The binder covered a mostly helical patch on a glyoxalase family protein from Bacteroidota. A methionine and an alanine lay in the middle of this surface, with polar and acidic side chains around them. Alongside ran a stretch of strand and a loop carrying two prolines and a tyrosine.

Target sequence: MQIKTLTPNLMVNNVAETIMYYNSILGFELVQTVPETPPYDWAMVSTDGLALMFQSVDSMKTEFKPLEQQATGGGLSFYLRVEGVEDLYEKLKGKVTVVNDLKESFYGMTEFSIQDLNGFVLTFAENLNPSVATESSKETEQN

Starting binder sequence: SPTPAEAEARRRLIEAGMDQIDDWLKEQARKRGAKTSAEAVRRLNPRDRRMFEGLISVLEQLASLNGLSESVADFVDRVRHQ

A model of the two together, with the target as the first chain:
Amino acid sequence: MQIKTLTPNLMVNNVAETIMYYNSILGFELVQTVPETPPYDWAMVSTDGLALMFQSVDSMKTEFKPLEQQATGGGLSFYLRVEGVEDLYEKLKGKVTVVNDLKESFYGMTEFSIQDLNGFVLTFAENLNPSVATESSKETEQN
Amino acid sequence: SPTPAEAEARRRLIEAGMDQIDDWLKEQARKRGAKTSAEAVRRLNPRDRRMFEGLISVLEQLASLNGLSESVADFVDRVRHQ
């Protein structure tokens, strides 16, 4: 057996609202919906190297009985490696629910976290530590 | 029926969606040498056209549910024909 890919399928309160949020706030591109015209049961969005799916509460609970008592947004979070995390934070601050402000973590990542309209937590992270080789080159040049 | 706070949040989301589509079309126009949004729309490849048409459908449904159909219809007419 070989697992080929993983695409998270998020249970959401309104598929159309979630599409618009991920497109207009987070810049994801709409790939597909089911049905093709509203009201939607399901959608896929993507950005370079990542896809997400959204499924309405009613559709998902009908398909998966173990989820009947599950609220949206619980039980997991997303950690997203990005480029331009500081600019992204400034762009999103004031437009989204920030649950952790921009900081440097103990493991060396510059990151912040938001909660989306369905309660899902997303952390955006970038490694901004300068390379030791770059700092060493500057010191050698000055000698 | 939504609360006043929920209705305002949905209105702002619809407005953000229109702004994002408009900005995206301006970038497509610049990249493709189009002078208008309508020209940029006509020049979209099949994947980008499907995304554009899907977002318009999403926007129109949200507007219908929130009493914003006239403003969204004006926006859609502008980007398709102007």

The design, an 82-residue minibinder, met this patch with its first and third helices. All structures and binding effects described here were predicted by computation, and none was measured. Each variant carried mutations in the binder and was compared with the baseline, the best design up to that point.

## Variant 1

Gln61→Ile + Leu62→Pro ranked far worse than the starting design. In helix 3, Gln61 had rested against target Pro38, and Leu62 against target Ala16, Glu17 and Met20. The variant could not be placed reliably on the target. Proline probably disrupted the helix while removing the leucine's packing, although the two mutations were not tested separately.

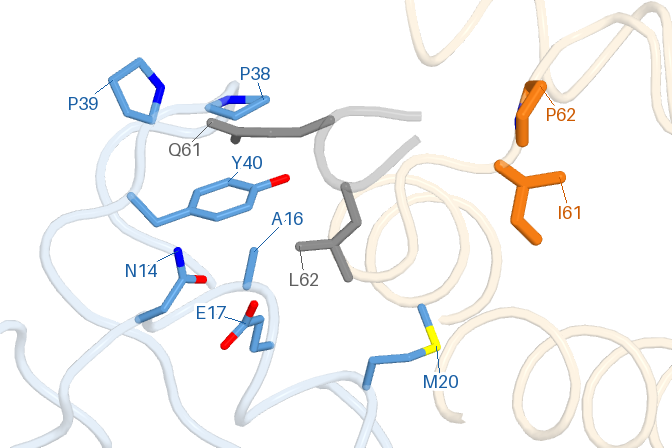
Gln61→Ile + Leu62→Pro laid onto the earlier pose, with old side chains in gray, new ones in orange and target residues, including Ala16, Met20 and Pro38, in blue. In every panel, a dashed line is a polar contact in that particular model; the text goes by what most predictions agree on, which may be fewer bonds.

## Variant 2

Gly54→Pro + Leu59→Tyr was predicted to bind much more weakly. Gly54 had only grazed target Leu30 and Tyr40, while Leu59 had leaned on target Met20. No dependable binding position emerged. A proline within helix 3, a bulky ring crowding the methionine, or both could have been responsible.

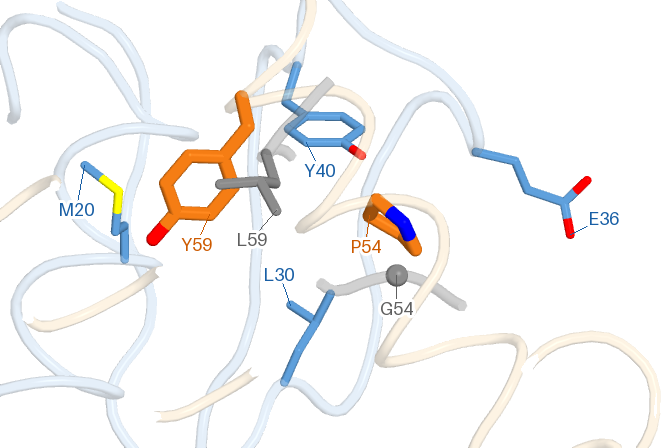
Gly54→Pro + Leu59→Tyr near target Met20, Leu30 and Tyr40.

## Variant 3

Gln20→Ala came out ahead in the prediction and became the baseline. The glutamine, in helix 1, had lain against target Asn23 and Ser24, whereas alanine reached only Ser24. The contacts alone did not explain the gain. Alanine favors helices and has no flexible side chain to immobilize on binding, which may have helped.

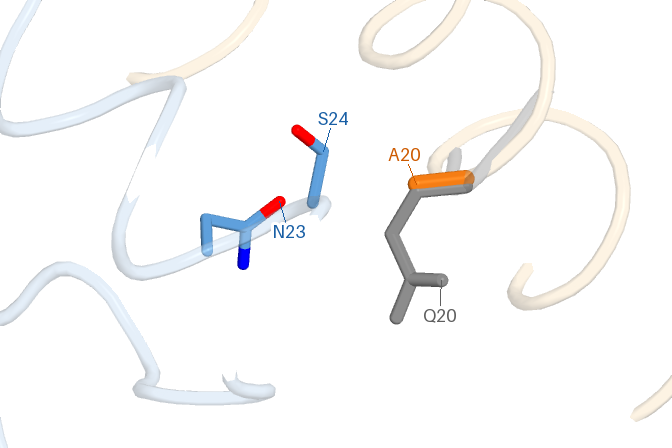
Gln20→Ala beside target Asn23 and Ser24.

## Variant 4

With Arg47→His + Ser57→Tyr, both in helix 3, the design fell far behind in the prediction. Arg47 had formed a salt bridge with target Glu29, but the shorter, mostly neutral histidine merely brushed target Val31. Tyr57 settled against target Pro38, which the serine had hardly reached. Meanwhile, binder Val58, Gln61 and Leu62 lost their packing against target Ile19, Pro38 and Ala16, respectively, suggesting that the helix had shifted.

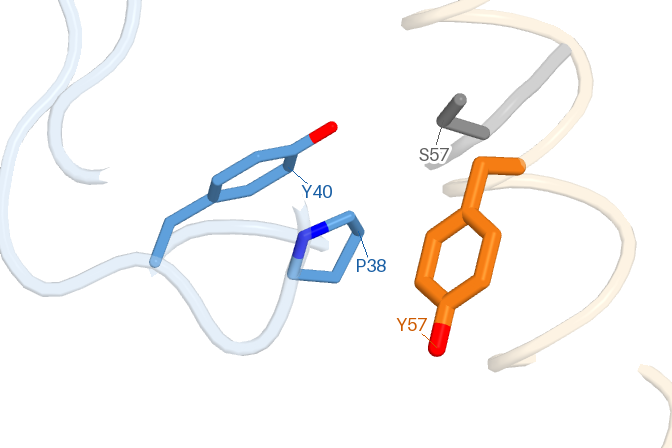
Ser57→Tyr with target Pro38 and Tyr40.

## Variant 5

Leu55→His + Gln61→Ile ranked far worse. In helix 3, Leu55 had nestled against target Asn23 and Leu30, and Gln61 against target Pro38. The modelled complex was too uncertain to show new contacts. A polar ring may have suited the leucine's site poorly, but Ile61, also present in variant 1, could not be ruled out as a cause.

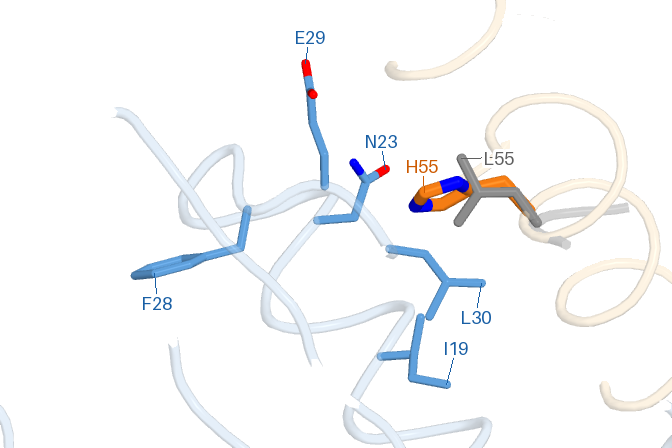
Leu55→His among target Ile19, Asn23 and Leu30.

## Variant 6

Predicted binding was much weaker for Leu13→Glu + Leu55→Phe. Leu13, in helix 1, had covered target Glu17, Met20 and Tyr21, and Leu55 had fitted against target Asn23 and Leu30. With no trustworthy arrangement for the variant, the causes could only be inferred: the new glutamate may have repelled target Glu17, and phenylalanine may have been too large for its site.

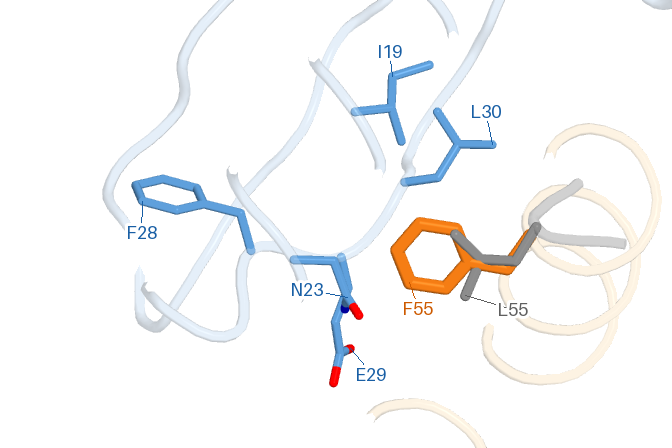
Leu55→Phe among target Ile19, Asn23 and Leu30.

## Variant 7

On its own, Gly17→Ile ranked far worse than the baseline. This helix 1 glycine had made only glancing contact with target Met20 and Ser24, yet replacing it left the binder without a convincing position on the target. The helix probably passed too close there to admit a branched side chain. Sparse contact does not always mean spare room.

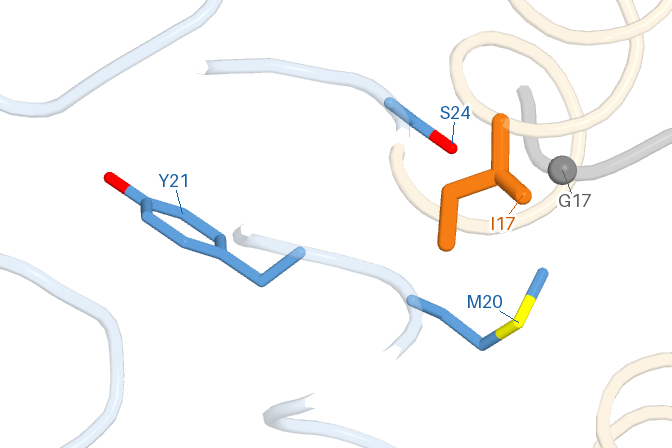
Gly17→Ile facing target Met20, Tyr21 and Ser24.

## Variant 8

Ala16→Gln + Gln61→Tyr was predicted to bind much more tightly, and both mutations entered the baseline. In helix 1, Gln16 packed against target Ile25, which the alanine had only skimmed. In helix 3, Tyr61 kept the contact with target Pro38 and added target Ala16 and Pro39. Aromatic rings stack well on prolines, making the tyrosine a plausible contributor, though this variant alone could not divide the credit.

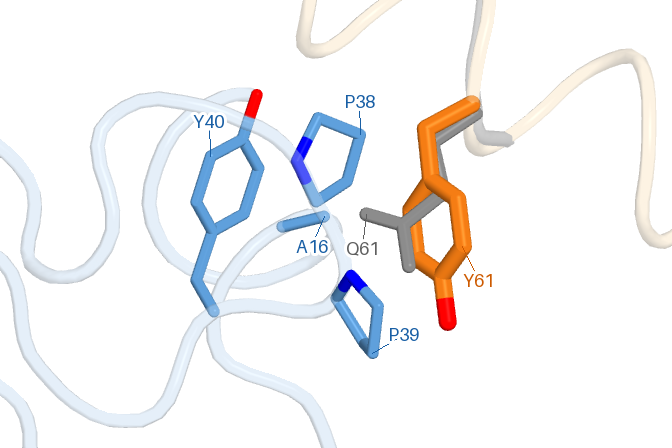
Gln61→Tyr beside target Ala16, Pro38 and Pro39.

## Variant 9

Gly17→Ser + Val58→Met + Tyr61→Trp came out far behind in the prediction. Each new side chain kept its predecessor's partners: Ser17 grazed target Met20 and Ser24, Met58 lay against target Ala16, Ile19, Met20 and Tyr40, and Trp61 covered target Ala16 and both prolines. Elsewhere, binder Arg10 gained packing against target Glu17, but binder Met51 and Leu55 lost theirs against target Leu30. All three replacements were larger, so they may have wedged helix 3 away from the strand.

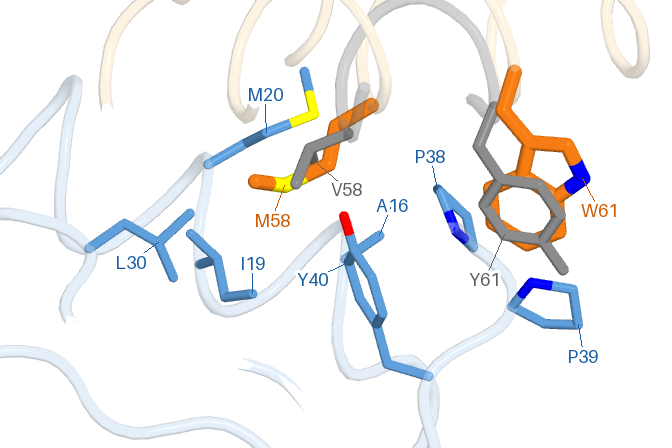
Val58→Met + Tyr61→Trp with target Ala16, Ile19, Met20, Pro38 and Tyr40.

## Variant 10

Leu13→Asp + Ala20→Ser, both in helix 1, was predicted to bind far worse. Ser20 still met target Ser24, but Asp13 kept none of the leucine's contacts with target Glu17, Met20 and Tyr21. Binder Leu55 also lost its packing against target Leu30, as did binder Leu62 against target Met20. A short acid seemed a poor match for a partly nonpolar site beside a glutamate.

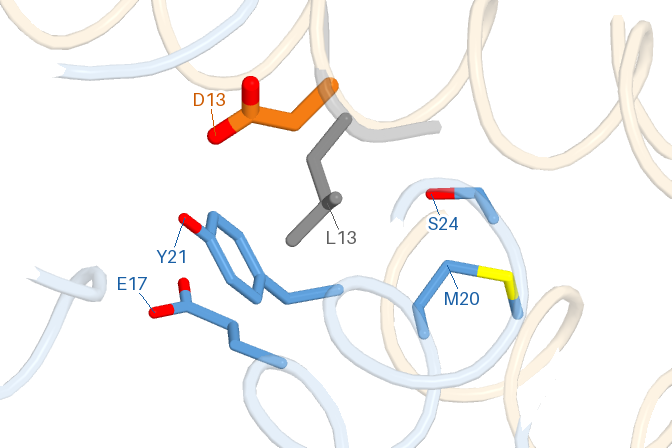
Leu13→Asp opposite target Glu17, Met20 and Tyr21.

## Variant 11

Gln16→Ala + Val58→Thr + Ala63→Gly ranked better, and all three were carried forward. Threonine, close to valine in shape, preserved the packing against target Ala16, Ile19, Met20 and Tyr40 and added a hydrogen bond to that tyrosine. This bond was a plausible source of the gain, though Thr58 was never introduced alone. Position 63 had no consistent target contact before or after. Restoring binder Ala16 gave up the packing against target Ile25, suggesting that it had been dispensable.

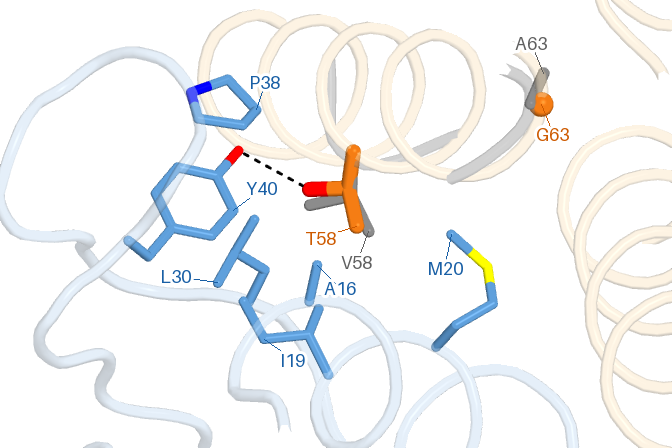
Val58→Thr + Ala63→Gly with target Ala16, Ile19, Met20 and Tyr40.

## Variant 12

The prediction put Leu59→Gly + Tyr61→Glu + Leu62→Lys far behind. Together, the original helix 3 residues had covered target Ala16, Glu17, Met20, Pro38 and Pro39, and the variant found no reliable placement. Removing one nonpolar side chain and replacing two others with charges likely dismantled much of the hydrophobic interface.

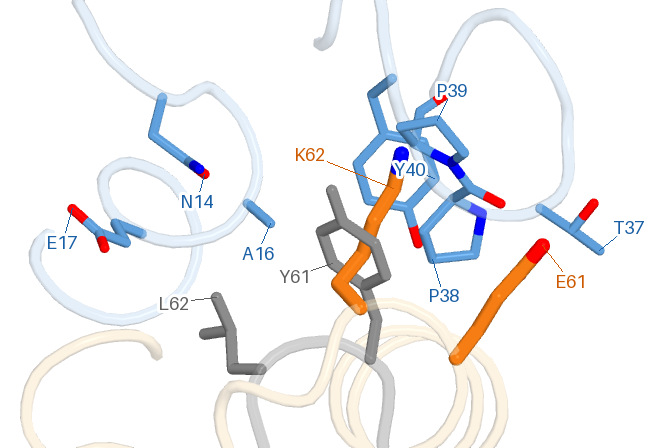
Tyr61→Glu + Leu62→Lys laid onto the earlier pose, near target Ala16, Glu17, Pro38 and Pro39.

## Variant 13

Leu65→Gln ranked about level with the baseline and was not kept. Neither side chain at this helix 3 position engaged the target consistently, which probably explained why the change in polarity mattered so little.

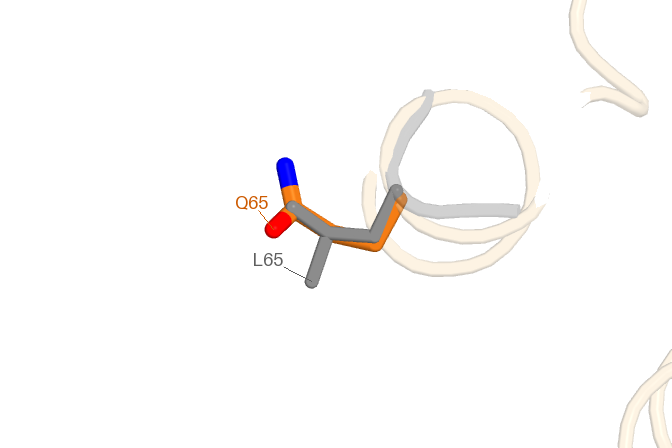
Leu65→Gln, with no target residue close enough to be drawn.

## Variant 14

Thr58→Leu was predicted to bind much more weakly. Leucine still touched target Ala16, Ile19, Met20 and Tyr40, but could not form the hydrogen bond to the tyrosine. Its extra bulk may also have hurt, a reading consistent with the methionine in variant 9.

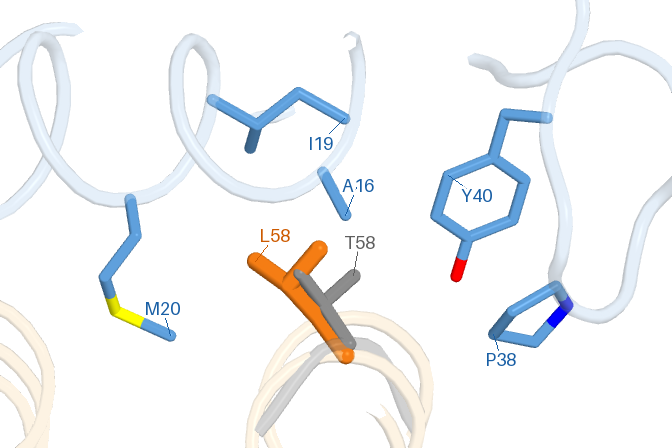
Thr58→Leu among target Ala16, Ile19, Met20 and Tyr40.

## Variant 15

Ala20→Ser + Asp22→Glu + Ser57→Ala left predicted binding essentially unchanged, so the baseline stood. Position 20 still rested on target Ser24, position 22 in helix 1 still had no lasting target contact, and position 57 still just brushed target Pro38 and Tyr40. The apparent tolerance for Ser20 pointed to Asp13 as the main liability in variant 10.

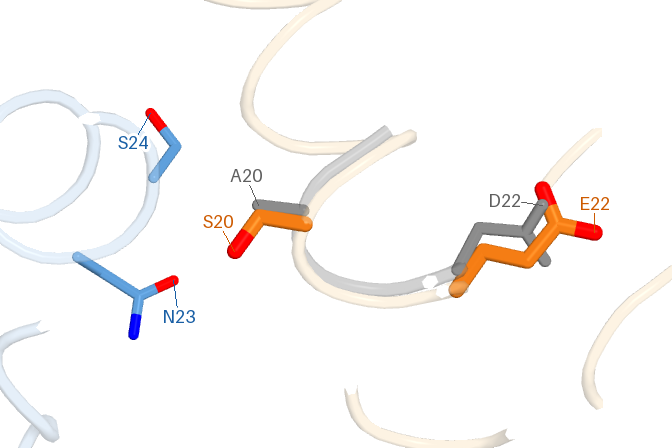
Ala20→Ser + Asp22→Glu, shown with target Asn23 and Ser24.

## Variant 16

Leu55→Thr ranked worse and was set aside. Where leucine had packed against target Asn23 and Leu30, threonine made only faint contact with those residues and target Met20. The shorter, more polar side chain apparently could not fill the space between helix 3 and the target.

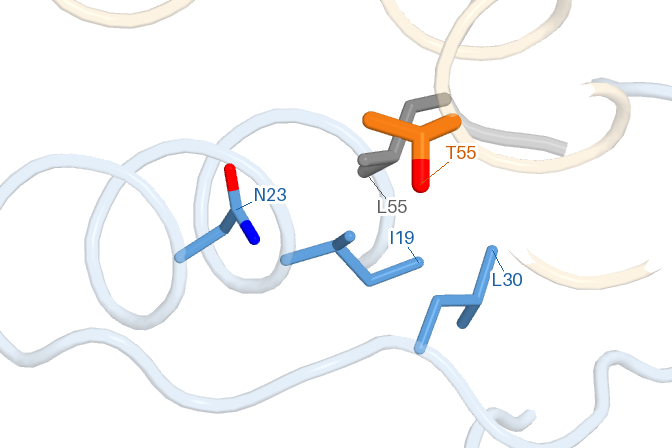
Leu55→Thr near target Ile19, Asn23 and Leu30.

## What the predictions favored

The best design was variant 11, which ranked far better than the start and had a confidently modelled interface. Its net changes were Gln20→Ala + Val58→Thr + Gln61→Tyr + Ala63→Gly.

Final binder sequence: SPTPAEAEARRRLIEAGMDAIDDWLKEQARKRGAKTSAEAVRRLNPRDRRMFEGLISTLEYLGSLNGLSESVADFVDRVRHQ

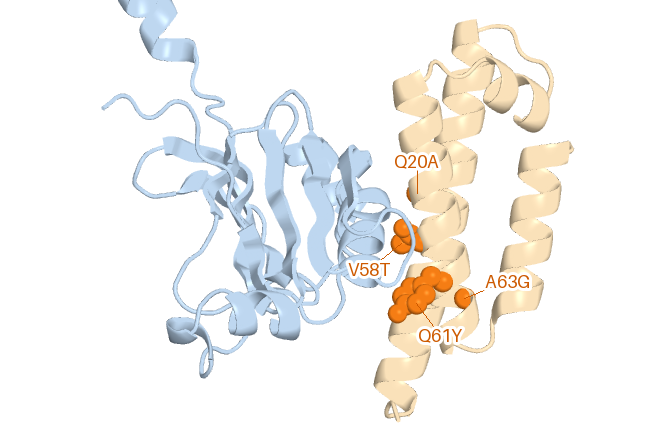
The final complex, with the target in pale blue, the binder in pale orange and side chains that differ from the start as orange spheres.

The predictions favored a hydrophobic center, with binder Leu13, Leu59 and Leu62 around target Met20, and binder Met51 and Leu55 against target Leu30. Binder Arg10 and Arg47 flanked it with salt bridges to target Glu17 and Glu29. The best-ranked design also had a tyrosine at 61 against the target's prolines, a compact threonine at 58 hydrogen-bonded to target Tyr40, a small residue at 20 and glycine at 17.

The clearest things to avoid, judging by predictions for single mutations, were added bulk at 17 or 58 and a short polar side chain at 55. Combined mutations also argued, less directly, against prolines in helix 3, acids at 13, charges at 61 and 62, and the loss of Arg47.